Student: Which surface of the target does this binder cover?

Tutor: The target is a STAS domain-containing protein from Christiangramia, possibly just one domain of it. The binder lies across one face of a helix and the strand beside it, near the start of the chain.

Student: Here is the target sequence: MSLNIYENEGVFELHGKVSSYNAEQVKKYFEIMLKMKSRVIINLTLLDNMDVSGVYAFYELLLHATAEGKYLTFKGANNPSLQVAFLNSGCNLFEFNYFQLSA

And here is the starting design, an 83-residue minibinder: MSPEEELEEVISEAVAFYLENEASPRQTKNRFLDRFRRIIKELLGEDDDKTIRNLFLLVFSVKVPKVTGAEAKSAFDYDFDLN

Folding the sequences together gives this model.
Amino acid sequence: MSLNIYENEGVFELHGKVSSYNAEQVKKYFEIMLKMKSRVIINLTLLDNMDVSGVYAFYELLLHATAEGKYLTFKGANNPSLQVAFLNSGCNLFEFNYFQLSA
Amino acid sequence: MSPEEELEEVISEAVAFYLENEASPRQTKNRFLDRFRRIIKELLGEDDDKTIRNLFLLVFSVKVPKVTGAEAKSAFDYDFDLN
Repeated sequence: MSLNIYENEGVFELHGKVSSYNAEQVKKYFEIMLKMKSRVIINLTLLDNMDVSGVYAFYELLLHATAEGKYLTFKGANNPSLQVAFLNSGCNLFEFNYFQLSA
Repeated sequence: MSPEEELEEVISEAVAFYLENEASPRQTKNRFLDRFRRIIKELLGEDDDKTIRNLFLLVFSVKVPKVTGAEAKSAFDYDFDLN
């Protein structure tokens, strides 16, 4: 697999790549985790690469979490591998953290 | 029992089966996949077999990281038709 996920008490550390090949699968995985947990933290600090498909999948996941009253946040704002994907998608996932974290 | 509770139960049973029986990842999948499929259909409305098999393997690999050796990757690759 080009992606590895490590979990510790609701914090999910992603390694490898999130792309069109696996983005939908990753979204569904976390939809399951949100069914089982009240809080999910996705740590992108060590992610090697993400494309526009990955950004959209995580954004859709955030909308899903909000609709279900679940808490979802992202870590790894300083990961340079994400910046091109944020520019190309027009969406920066970390801008949404402020609204969830201020509660 | 809610579908969320059933999901936690089937995952816990699969991990225990793997660890206690010296089972392979494939044997564990074969034992528990049908229950997992039924629960995922209820929780997500998902019934694509390839998607469900991939979800099971991903969930399992997160719970049992030490299974990620060459043998585990071969079992996962054998069950994935991703490319």

How do they meet?

Tutor: All structures and outcomes here are computed, with each change judged from a predicted interface rather than measured. The binder's first helix rests on the target's Lys35 and Met36, its second on Ile32 and Lys35, and its third on Ile5, Gln25, Lys28, Tyr29 and Ile32. The binder's Glu46, in a loop, forms a salt bridge with the target's Lys28. Each mutant alters the binder and is compared with the incumbent, the best design so far.

Student: What happens on changing arginine 26 to lysine, in the second helix?

Tutor: Predicted binding is about the same. Neither side chain has a steady contact with the target, and the positive charge is preserved. The starting design remains the incumbent.

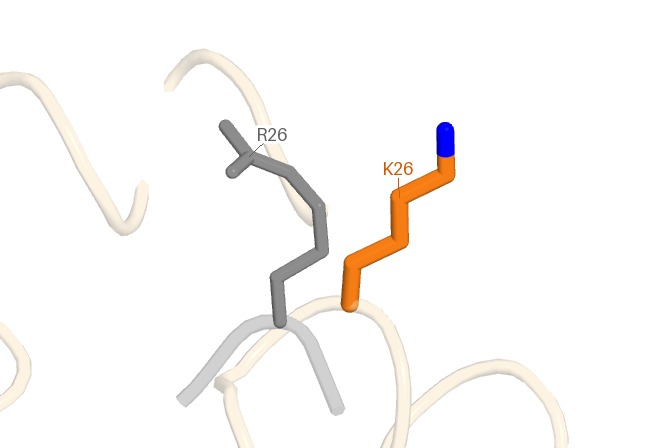
Arginine 26 to lysine, with the old side chain gray and the new one orange; target residues, blue in these close-ups, are too distant to appear here. The close-ups each come from a single predicted structure, whose polar contacts are dashed; the text counts only contacts that most of the models share.

Student: And leucine 7 to phenylalanine, with glutamate 71 to proline?

Tutor: The pair is predicted to boost binding, and both changes enter the incumbent. In the first helix, Leu7 touches only the target's Met36, whereas Phe7 reaches Ile32, Met33 and Met36. Loop position 71 has no steady contact before or after. A broad ring plausibly covers that hydrophobic patch better, but the pose shifts and proline may stiffen the loop, so neither change gets sole credit.

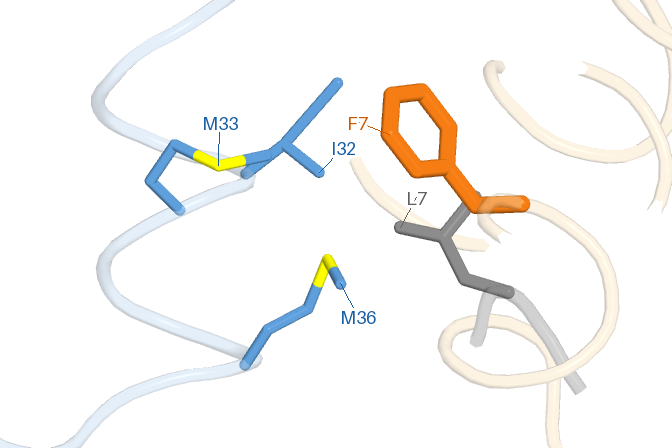
Leucine 7 to phenylalanine, beside the target's Ile32, Met33 and Met36.

Student: What about phenylalanine 7 to leucine, plus asparagine 30 to aspartate?

Tutor: Predicted affinity decreases sharply. The pose moves, and Leu7 keeps the target's Met36 but gives up Ile32 and Met33. That fits a role for the ring, although the new charge at position 30, a second-helix site with no steady target contact, could also contribute.

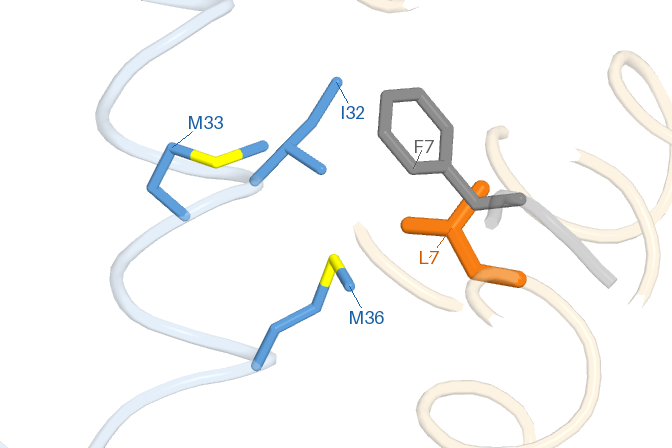
Phenylalanine 7 to leucine, with the target's Ile32, Met33 and Met36.

Student: Glutamate 4 to tyrosine, together with isoleucine 40 to lysine?

Tutor: This is predicted to be very harmful. In the incumbent, the first helix's Glu4 rests on the target's Met36, and the second helix's Ile40 grazes Ile32. The mutant has no reliable placement, so its contacts cannot be read. A charge at a hydrophobic position could be responsible, as could the bulky tyrosine.

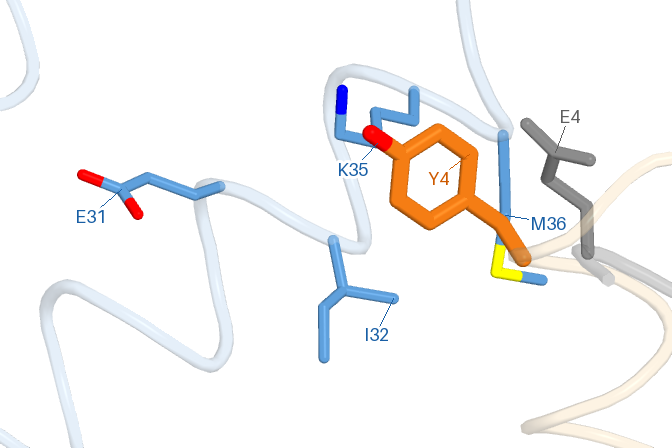
Glutamate 4 to tyrosine, overlaid on the earlier design's pose near the target's Glu31, Ile32, Lys35 and Met36.

Student: How does glutamate 4 to tryptophan fare with lysine 63 to aspartate?

Tutor: Predicted binding is much weaker. Position 4 moves from the target's Met36 to Lys35 as the pose shifts. Lys63, in the binder's third helix, lies against the target's Tyr6 and makes backbone-to-backbone hydrogen bonds with Ile5 and Glu7; Asp63 keeps none of this. Repulsion from Glu7 might loosen that strand contact, but the tryptophan's share is unknown.

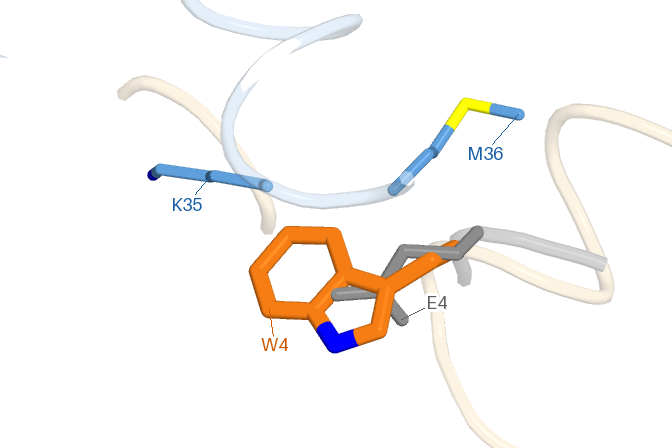
Glutamate 4 to tryptophan, beside the target's Lys35 and Met36.

Student: Take leucine 43 to lysine, in the second helix.

Tutor: It is predicted to diminish binding greatly. Leu43 sits against the target's Ile32, while Lys43 meets Met36 instead. The pose changes, and the binder's Leu44 and Thr51 lose the target's Lys28. A positive charge probably suits this hydrophobic patch poorly, especially with the target's Lys35 nearby.

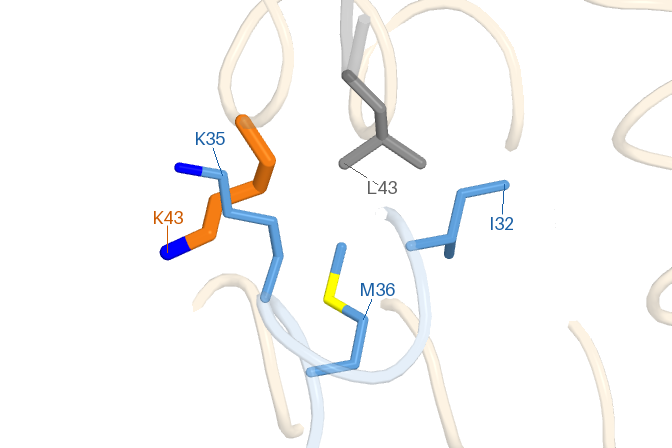
Leucine 43 to lysine, near the target's Ile32, Lys35 and Met36.

Student: And leucine 43 to tryptophan, with glutamate 46 to isoleucine?

Tutor: Together they are predicted to be harmless, though no improvement, so the incumbent stands. Trp43 extends from the target's Ile32 to Lys35 and Met36, while Ile46 replaces the salt bridge to Lys28 with packing. Gains and losses may cancel. At least in this pairing, position 43 accepts bulk and the salt bridge is dispensable.

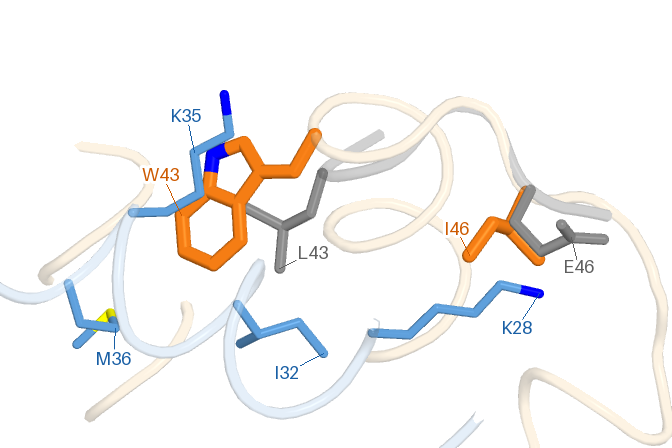
Leucine 43 to tryptophan and glutamate 46 to isoleucine, with the target's Lys28, Ile32, Lys35 and Met36.

Student: What does isoleucine 39 to valine do?

Tutor: Predicted affinity hardly moves, and the change is left out. Neither version of this second-helix residue steadily touches the target. The pose shifts and the binder's Lys66 gains a salt bridge to the target's Glu7, so a new contact need not mean a better design.

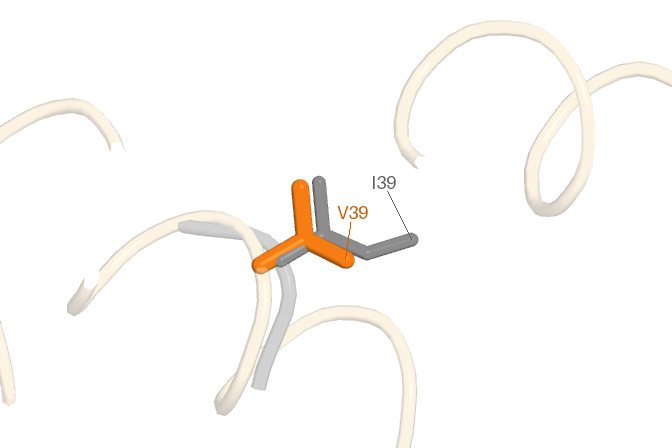
Isoleucine 39 to valine, with no target residue close enough to draw.

Student: Lysine 29 to alanine, also in the second helix?

Tutor: Predicted binding is stronger, and Ala29 joins the incumbent. Neither residue has a steady target contact, so the effect appears indirect. In the shifted pose, the binder's Leu43 meets the target's Lys35, and its Lys66 pairs with Glu7. Alanine favors helices and might steady the fold, but the contacts do not settle the reason.

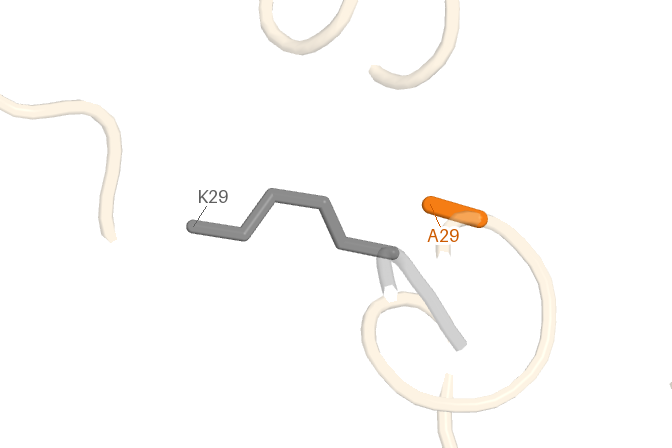
Lysine 29 to alanine, with no target residue near enough to show.

Student: What about leucine 55 to glycine, in the third helix?

Tutor: Predicted affinity decreases steeply. Leu55 nestles among the target's Lys28, Tyr29 and Ile32, and with glycine no dependable pose emerges. Removing the side chain probably leaves a hole in the middle of the interface, and glycine can also destabilize a helix.

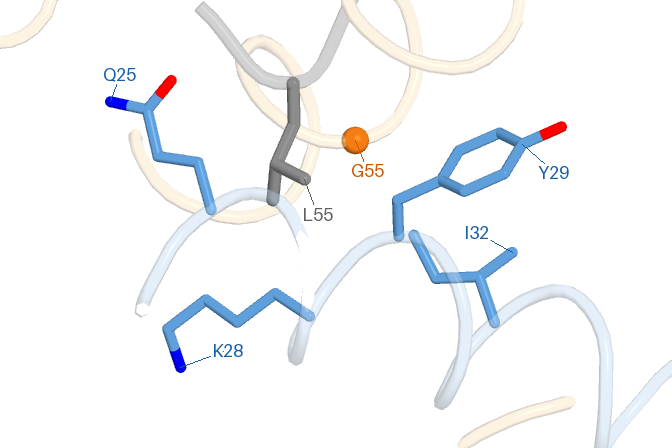
Leucine 55 to glycine, facing the target's Gln25, Lys28, Tyr29 and Ile32.

Student: And valine 62 to glutamate, further along that helix?

Tutor: That is predicted to be strongly harmful. Val62 packs against the target's Ile5 and Tyr29. Glu62 keeps both and even hydrogen-bonds to Tyr29, but it brings a negative charge close to the target's Glu7. Repulsion and the cost of partly burying a charge probably outweigh the new bond.

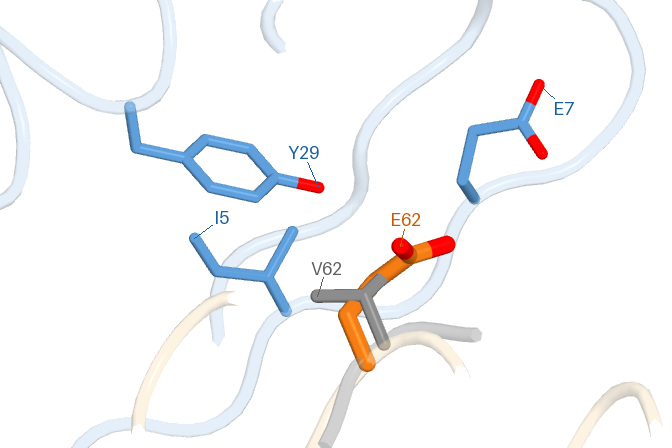
Valine 62 to glutamate, among the target's Ile5, Glu7 and Tyr29.

Student: How about valine 59 to serine?

Tutor: It is predicted to be harmless, without displacing the incumbent. Both versions of this third-helix residue touch the target's Tyr29, suggesting that a small polar side chain suffices. Meanwhile, the binder's Lys63 takes over from Lys66 in the salt bridge to the target's Glu7.

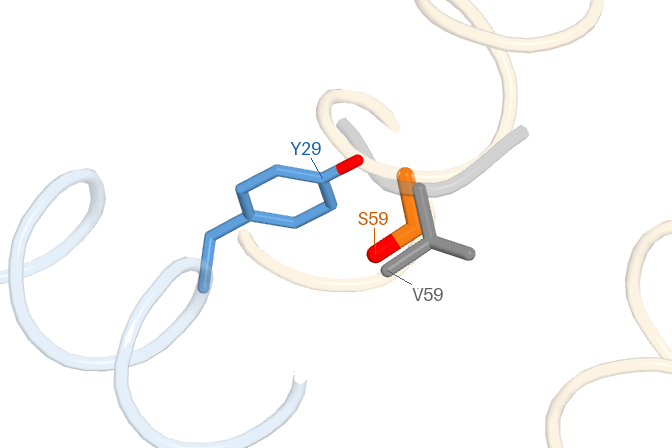
Valine 59 to serine, against the target's Tyr29.

Student: Isoleucine 40 to valine?

Tutor: Predicted binding is essentially unchanged, so isoleucine stays. In the current incumbent, Ile40 rests against the target's Ile32, which the shorter valine only brushes. Close packing here seems optional.

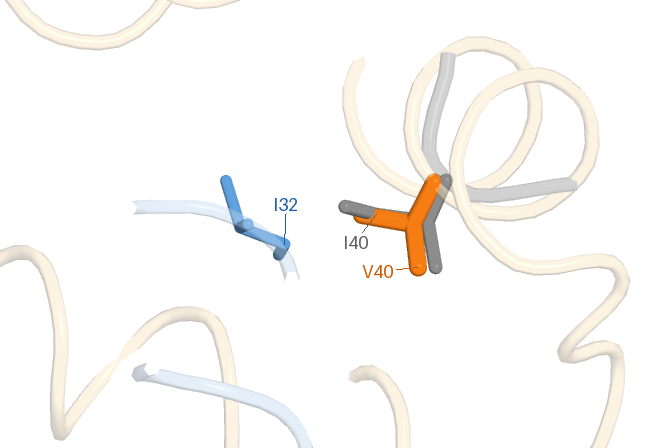
Isoleucine 40 to valine, next to the target's Ile32.

Student: What of alanine 72 to proline, with lysine 73 to glutamate?

Tutor: Predicted affinity holds about level, and neither is adopted. Ala72 touches the target's Tyr6, while Pro72 merely skims Asn4, as position 73 does with either charge. The binder's Lys66 also loses the target's Glu7. These loop residues appear peripheral.

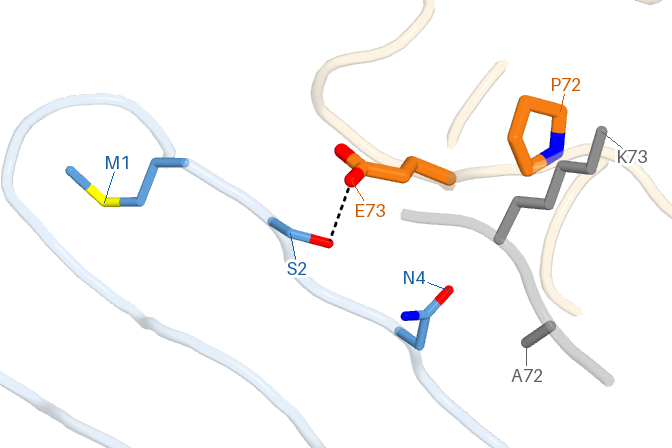
Alanine 72 to proline and lysine 73 to glutamate, with the old binder overlaid on the new pose near the target's Met1, Ser2 and Asn4.

Student: And leucine 58 to histidine, in the third helix?

Tutor: The change is predicted to diminish binding severely. Leu58 lies against the target's Ile5 and Tyr29, where strand and helix meet, and the histidine mutant has no trustworthy pose. A rigid, polar ring is probably a poor substitute for leucine on this hydrophobic surface.

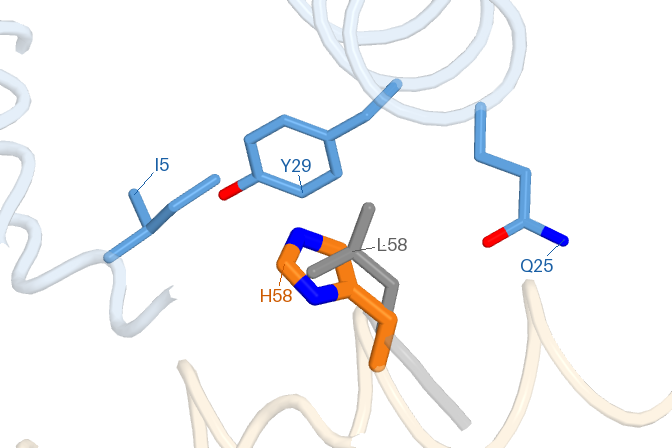
Leucine 58 to histidine, near the target's Ile5, Gln25 and Tyr29.

Student: Glutamate 4 to tyrosine, this time with glutamate 46 to tryptophan?

Tutor: Predicted binding is far weaker. Tyr4 touches the target's Lys35 and Met36, just as Glu4 does in this incumbent, while Trp46 packs against Lys28 without the salt bridge. The mutant containing Ile46 tolerates losing that bridge, so bulk at either position may be the trouble. An aromatic residue at position 4 has now appeared in three poor mutants, but never alone.

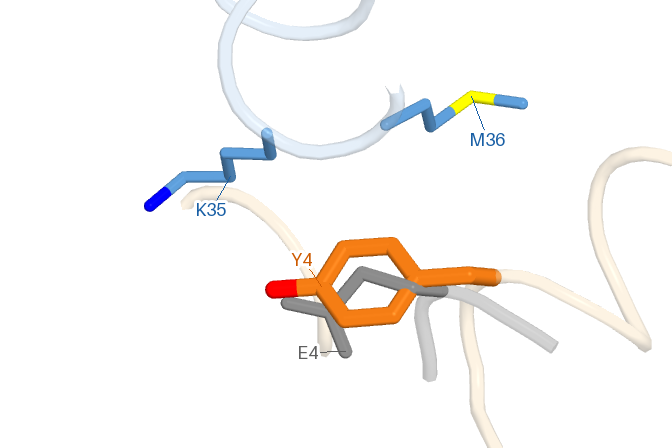
Glutamate 4 to tyrosine, alongside the target's Lys35 and Met36.

Student: What happens with proline 65 to isoleucine?

Tutor: It is predicted to be helpful, and this mutant becomes the incumbent. Pro65, in the third helix, has no steady target contact, whereas Ile65 packs against the target's Asn4 and Tyr6. The pose adjusts, and the binder's Lys66 gains a hydrogen bond to the backbone of the target's Glu7. The likely benefit is better coverage of the strand, perhaps aided by lifting proline's constraint on the backbone.

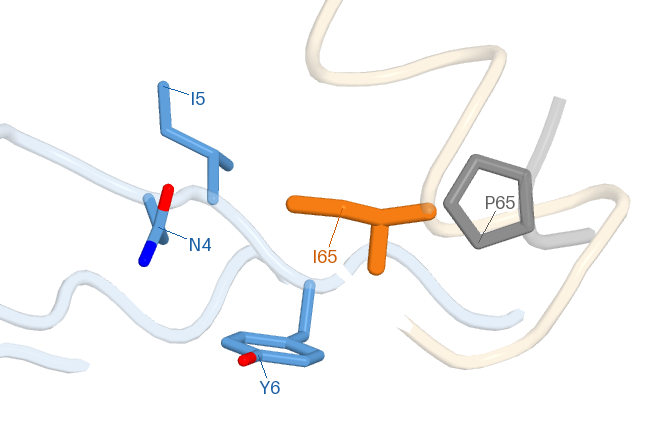
Proline 65 to isoleucine, beside the target's Asn4, Ile5 and Tyr6.

Student: And arginine 26 to lysine on this incumbent?

Tutor: Again it is predicted to be harmless but no gain, so arginine stays. Neither residue makes steady contact with the target in this setting either.

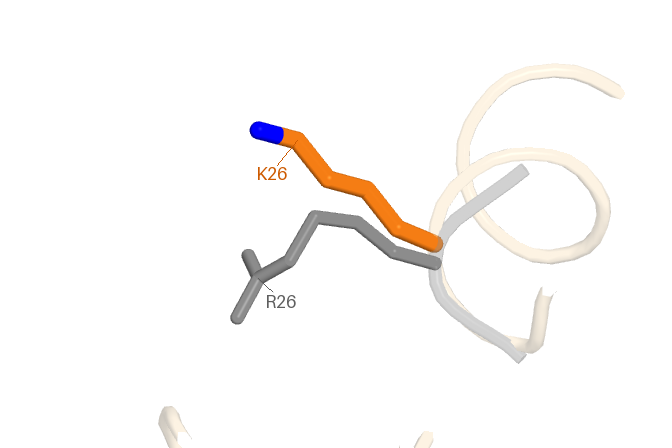
Arginine 26 to lysine, with no target residue within drawing range.

Student: Lysine 73 to glutamate, with leucine 82 to phenylalanine?

Tutor: Predicted affinity is much the same, and the incumbent is retained. Both are loop positions: 73 has no steady contact with either charge, and 82 only grazes the target's Tyr21 with either side chain. The added ring apparently finds little to grip.

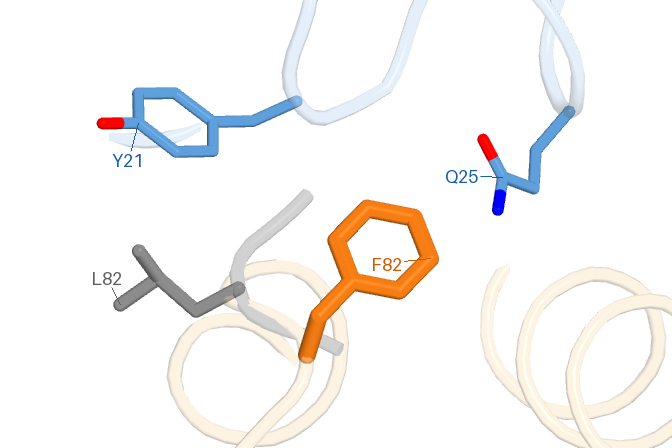
Leucine 82 to phenylalanine, near the target's Tyr21 and Gln25.

Student: Which design comes out best overall?

Tutor: The one carrying leucine 7 to phenylalanine, lysine 29 to alanine, proline 65 to isoleucine and glutamate 71 to proline. Its interface is modelled with confidence, and its predicted binding is much stronger than the starting design's.

Its sequence is: MSPEEEFEEVISEAVAFYLENEASPRQTANRFLDRFRRIIKELLGEDDDKTIRNLFLLVFSVKVIKVTGAPAKSAFDYDFDLN

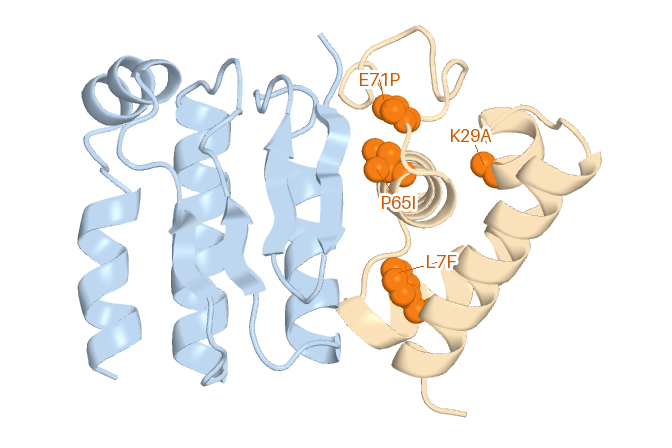
The whole final complex, with the target pale blue, the binder pale orange and the side chains that differ from the start as orange spheres.

Student: So what does this target want from a binder?

Tutor: The predictions favor a hydrophobic center on the binder's third helix, with Leu55, Leu58 and Val62 gathered around the target's Tyr29 and reaching Lys28, Gln25 and Ile5. On one side they favor a hydrophobic residue like Ile65 over the target's Asn4 and Tyr6. On the other they favor a broad ring like Phe7 over Ile32, Met33 and Met36, though its gain comes paired with Pro71, which ends up against the target's Asn4. Away from the contact surface, alanine is preferred to lysine at binder position 29.

At the rim, the best design pairs its Glu46 with the target's Lys28 and its Lys66 with the target's Glu7, though neither salt bridge seems essential. Binder positions 26, 39, 40, 59, 72, 73 and 82 tolerate some substitution.

The predictions argue against glycine at binder position 55, histidine at 58, glutamate at 62 and lysine at 43. Aromatic residues at 4, aspartate at 30 or 63, lysine at 40 and tryptophan at 46 are suspect, but appear only alongside other changes. Above all, the predictions favor keeping the center filled with nonpolar side chains and leaving charges at the rim, beside opposite charges on the target.